Designing a nanobody against a four helix bundle protein

The target is a four helix bundle protein from Candidatus Levybacteria, possibly one domain of it: MNDKGLIDKPQDIAERVFIFVTRVLKMTTQLPRNSINMVLINQIIRSATSIGANIEEARGAHTKTDFTYGMNLAKKEARETCYWLRLIINTNYQLENRLKNLLQENEEIIKILTTIVKSSKTRIFSS

The starting nanobody, numbered sequentially along its chain: QVQLQESGGGLVQAGGSLRLSCAASGNTFGFNTMGWYRQAPGKEREFVAAISRSGSTEYADSVKGRFTISRDNAKNTVYLQMNSLKPEDTAVYYCASGLGKYWGQGTQVTVSS

All structures and effects on binding described here are computed predictions, not laboratory measurements.

1. Does T33->I, in the binder's CDR1, do anything to binding at all? Yes, it is predicted to strengthen it. Threonine hydrogen bonds to the target's E57 through both side chain and backbone. Isoleucine keeps the backbone bond and packs against the target's N54, E57 and L73, although the binder's L99 loses touch with E57. The added nonpolar contact probably outweighs the lost hydrogen bond. This design becomes the baseline.

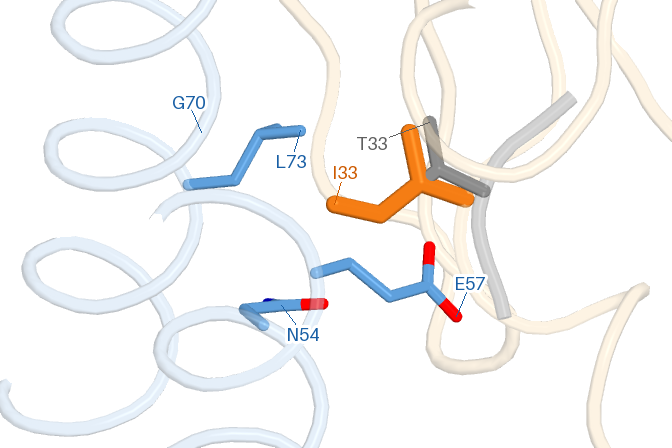
T33->I beside target residues N54, E57, G70 and L73, with the old side chain in gray, the new one in orange and the target's residues in blue. Here and below, any dashes link polar atoms that lie close in one sampled model; the text counts only contacts that most of the models share.

2. Relative to the baseline, would G100->M in CDR3 be expected to raise or lower binding? Lower it, most likely by a lot. Glycine only grazes H62 in a target loop, and with methionine the model finds no reliable placement for the binder. A long side chain may not fit here, but there are no contacts to confirm that. G100 stays.

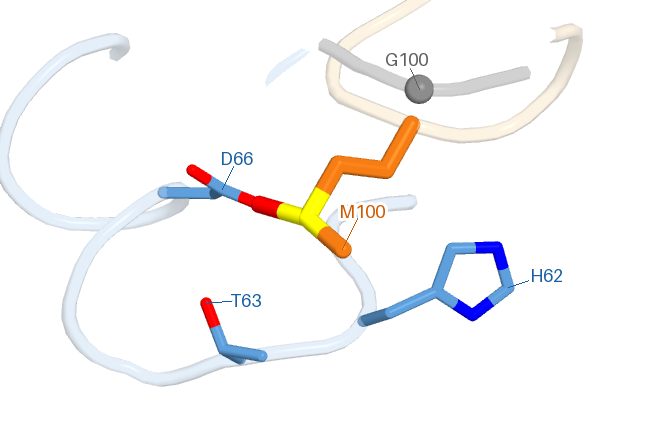
G100->M with target residues H62, T63 and D66.

3. Can you tell me whether I33->L in CDR1 improves or worsens binding? It worsens predicted binding sharply. Leucine keeps the backbone hydrogen bond and the packing at the target's E57, but loses isoleucine's contacts with N54 and L73. The two side chains are isomers, so shape is the likely cause: isoleucine, like threonine, branches right next to the backbone, while leucine branches farther out. I33 stays.

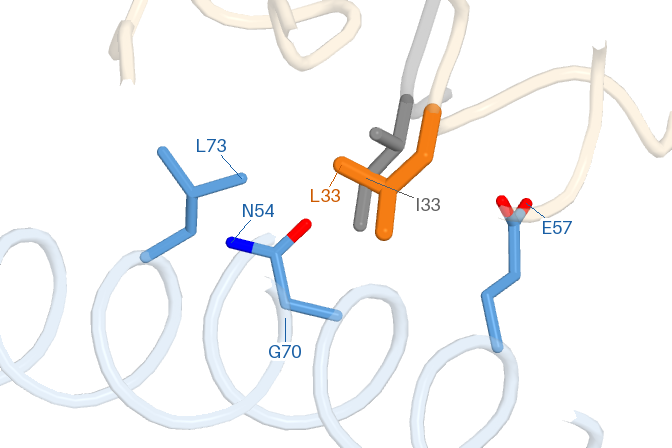
I33->L with target residues N54, E57, G70 and L73.

4. Does I33->E, at the same CDR1 position, change binding at all? Yes, it is predicted to weaken it greatly. Isoleucine's fit against the target's N54, E57 and L73 gives way to a complex the model cannot place with confidence. Glutamate lacks the early branch and would bring a negative charge close to E57 and the nonpolar L73, which plausibly explains the loss. The baseline is unchanged.

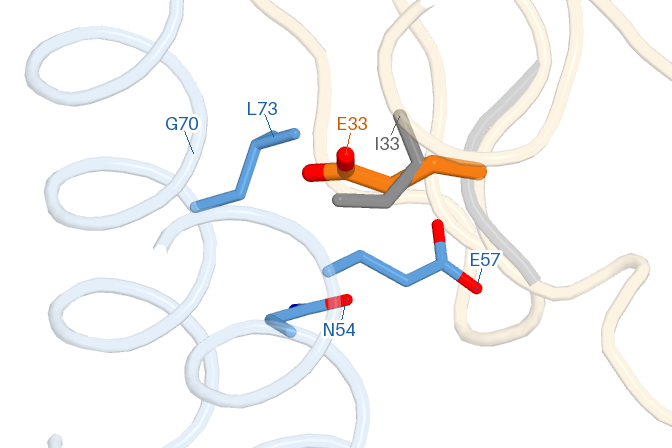
I33->E, with the variant laid onto the earlier design's pose, beside target residues N54, E57, G70 and L73.

5. Would S56->N in CDR2 be expected to raise or lower binding? Raise it, most likely. Serine rests against the target's K76 and hydrogen bonds to E77. Asparagine keeps both interactions, packs against E77 and adds a hydrogen bond to E80. Its longer, neutral amide seems well suited to this charged stretch of helix. N56 joins I33 in the baseline.

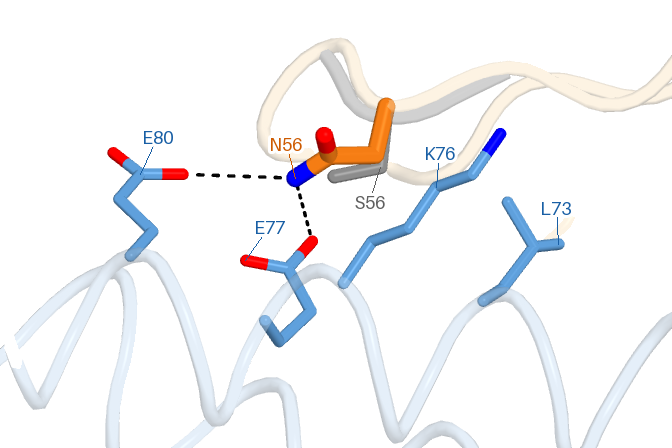
S56->N with target residues L73, K76, E77 and E80.

6. Does G98->F in CDR3 improve or worsen binding? It worsens it considerably, according to the prediction. Glycine hardly meets the target's E57, whereas phenylalanine lies against D66, Y69 and G70. The binder's neighboring L99, however, leaves the target's A58 and D66 for E57 and G60. The ring may win its contacts at the cost of the loop's preferred shape. G98 stays.

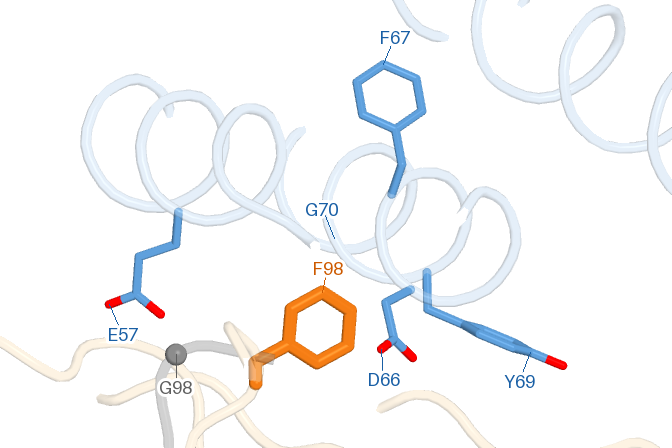
G98->F with target residues E57, D66, F67, Y69 and G70.

7. Does G98->L, at that same CDR3 position, have any effect on binding? Yes, the modelled binding is much weaker. Glycine's faint contact with the target's E57 is replaced by no dependable binding arrangement at all. Since both an aromatic and an aliphatic side chain fare badly, the loop probably needs glycine's small size or backbone freedom. The baseline keeps G98.

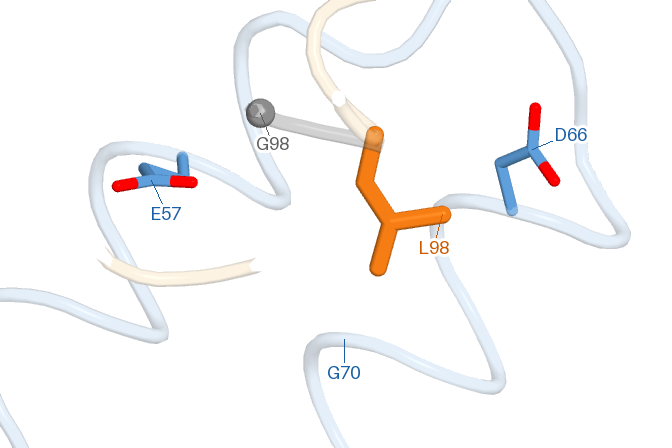
G98->L with target residues E57, D66 and G70.

8. Relative to the baseline, would S54->D in CDR2 be expected to raise or lower binding? Lower it, most likely. Serine packs against the target's R46, makes a backbone hydrogen bond to it, and hydrogen bonds to E77. Aspartate touches R46 and E77 and bonds to S50, but gives up serine's hydrogen bonds and sets its negative charge near E77. The binder's S52 also loses its bond to E77, and N56 its bond to E80. Disruption of this polar network is the probable cost, and S54 stays.

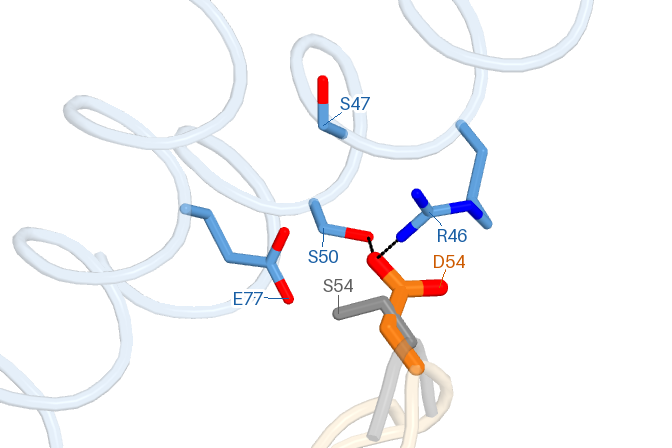
S54->D with target residues R46, S47, S50 and E77.

9. Can you tell me whether N32->F in CDR1 improves or worsens binding? The prediction is that it worsens it. Asparagine packs against the target's A53, hydrogen bonds to N54 and makes a backbone bond to E57. Phenylalanine keeps the A53 and E57 contacts and reaches S50, but its ring cannot supply the bond to N54. That bond appears to be worth more than the extra packing. The baseline is unchanged.

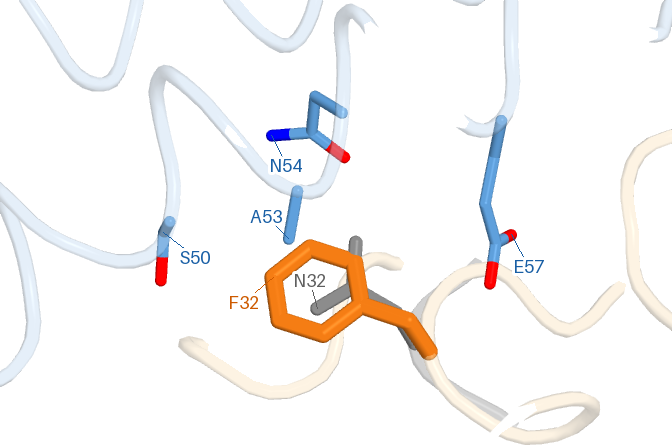
N32->F with target residues S50, A53, N54 and E57.

10. Does E58->K in CDR2 do anything to binding? Yes, it is predicted to weaken it severely. Glutamate lies along the target's Y69, N72 and L73, hydrogen bonds to N72 and forms a salt bridge with K76. Lysine keeps only Y69, and the whole binder shifts. Its A50 and N56 now meet the target's Y69 and its S52 meets L73, while I33, Y37 and F47 lose their packing on the target's N54, D66 and Y69, respectively. Losing the salt bridge and facing K76 with another positive charge probably drives the move. E58 stays.

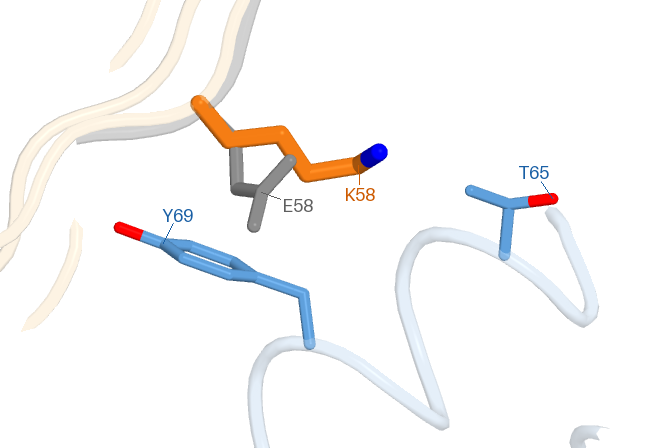
E58->K, with the old binder laid onto the new pose, beside target residues T65 and Y69.

11. Would S52->D in CDR2 be expected to raise or lower binding? Raise it, most likely. Serine hydrogen bonds to the target's E77, while aspartate bonds to the target's N54 and sits near the like charge of E77. The binder's S54 trades its packing and backbone bond at the target's R46 for a side-chain hydrogen bond, and N56 loses its bond to E80. The new bonds may outweigh the repulsion, though the contacts do not fully explain the gain. D52 enters the baseline.

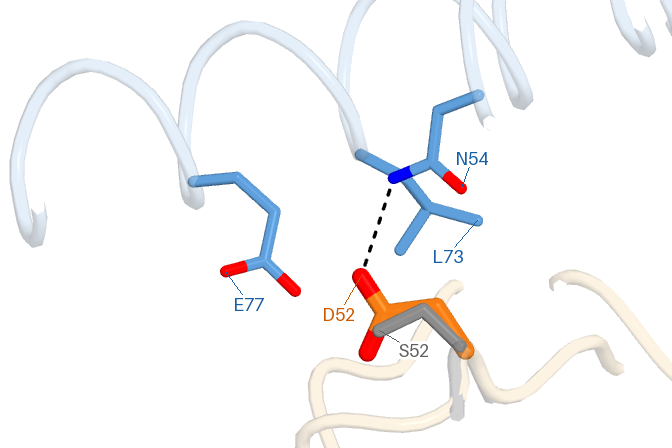
S52->D with target residues N54, L73 and E77.

12. Does E58->H in CDR2 improve or worsen binding? It worsens predicted binding by a wide margin. With histidine in place of the glutamate that pairs with the target's K76 and bonds to N72, the model settles on no trustworthy pose. Histidine can hydrogen bond but is mostly neutral, which suggests that avoiding a positive charge is not enough. E58 stays.

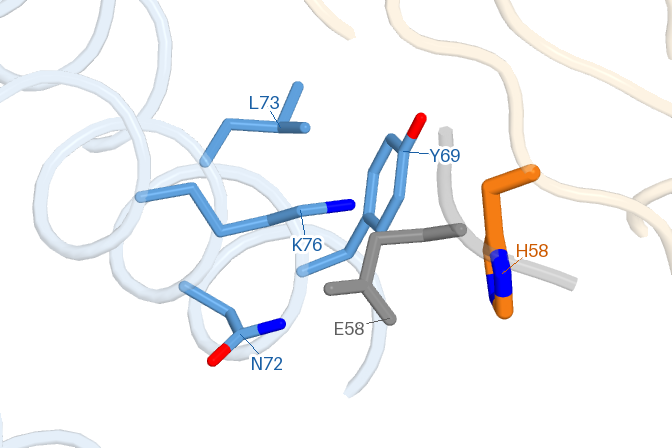
E58->H with target residues Y69, N72, L73 and K76.

13. Does S54->Q in CDR2 affect binding at all? Yes, it is expected to weaken it. Serine now hydrogen bonds to both R46 and E77 on the target. Glutamine keeps the bond to R46 and packs against both, but loses the bond to E77, as aspartate does. A small hydroxyl seems best placed to link these opposite charges, so the baseline keeps S54.

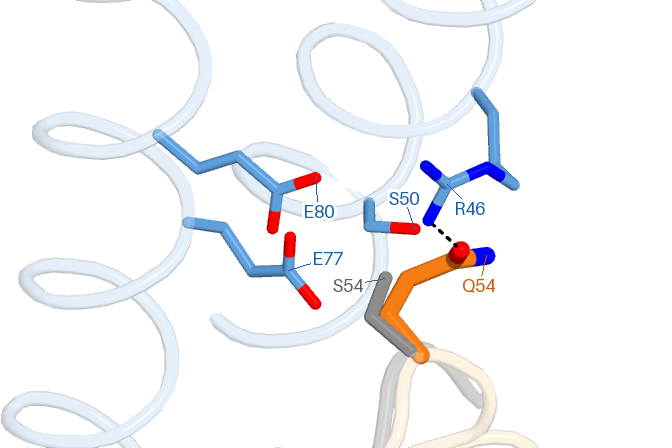
S54->Q with target residues R46, S50, E77 and E80.

14. Relative to the baseline, would E58->Y in CDR2 be expected to raise or lower binding? Lower it, and probably steeply. Tyrosine might in principle pack where glutamate meets the target's Y69, N72 and L73, but no convincing complex emerges. Like lysine and histidine, it cannot form a salt bridge with K76, pointing to the negative charge as the key feature. E58 stays.

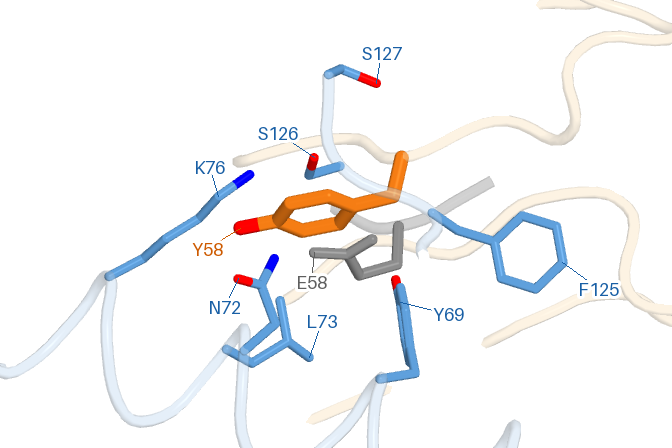
E58->Y with target residues Y69, N72, L73, K76, F125, S126 and S127.

15. Can you tell me whether N32->S in CDR1 improves or worsens binding? It improves it, in the model. Serine keeps asparagine's hydrogen bond to the target's N54 but drops the packing on A53 and the backbone bond to E57, and the binder's I33 stops packing against E57. These losses do not account for a gain, although a smaller side chain may make the N54 bond with less strain. S32 is carried into the baseline.

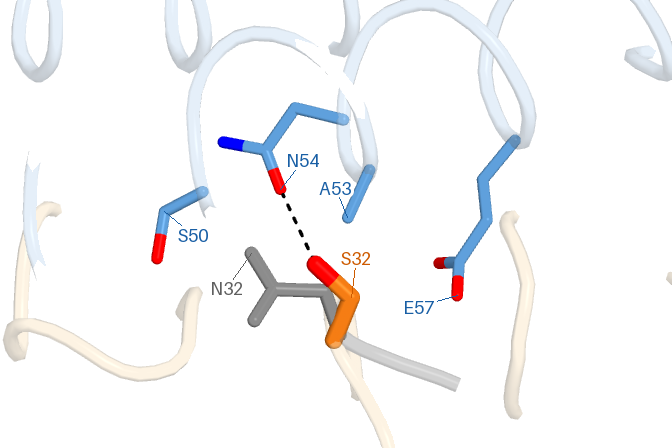
N32->S with target residues S50, A53, N54 and E57.

16. Does G100->T in CDR3 do anything to binding? Not really, it is predicted to be about neutral. Glycine brushes the target's H62, while threonine rests against D66 with no evident benefit. The position seems to have room for a compact side chain, though not for methionine. The baseline keeps G100.

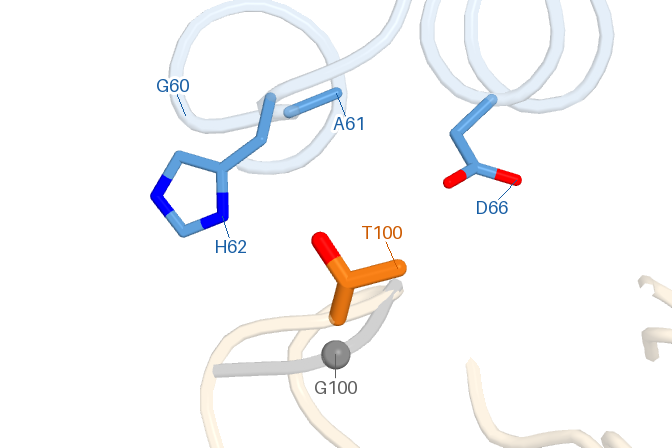
G100->T with target residues G60, A61, H62 and D66.

The best design overall is design 15, which carries N32->S, T33->I, S52->D and S56->N. It has a confidently modelled interface and is predicted to bind far better than the starting nanobody.

Its sequence is: QVQLQESGGGLVQAGGSLRLSCAASGNTFGFSIMGWYRQAPGKEREFVAAIDRSGNTEYADSVKGRFTISRDNAKNTVYLQMNSLKPEDTAVYYCASGLGKYWGQGTQVTVSS

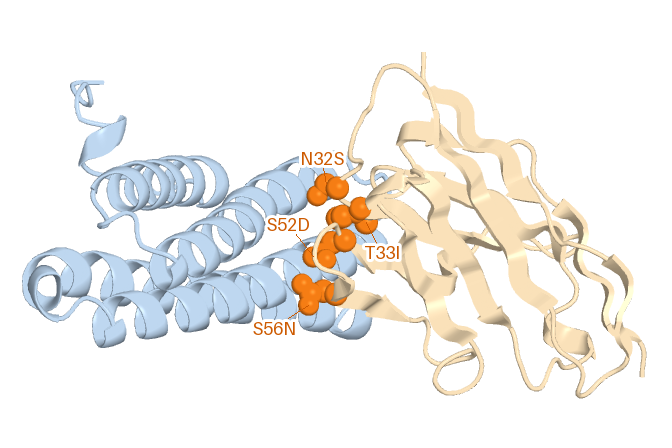
The whole final complex, with the target in pale blue, the binder in pale orange and the side chains that differ from the start as orange spheres.

What does this target want from a binder? The predictions favor glutamate at binder position 58, paired with the target's K76 and N72, and isoleucine at 33, fitted against the target's N54 and L73. Around these they favor compact polar side chains: serine at 32 and aspartate at 52 bonding to the target's N54, serine at 54 linking R46 and E77, and asparagine at 56 bonding to E77.

Unvaried binder residues complete the modelled interface. Framework Y37 and F47 meet the target's D66 and Y69, R53 bonds to T49 and S50, the backbone of T57 bonds to K76, and L99 packs against A58, A61 and D66.

The predictions argue against replacing the binder's E58 with a neutral or positive residue, and against leucine or glutamate at 33, an aromatic ring at 32, or enlarging S54. In CDR3 they favor glycine at 98 and a small residue at 100, where added bulk is costly.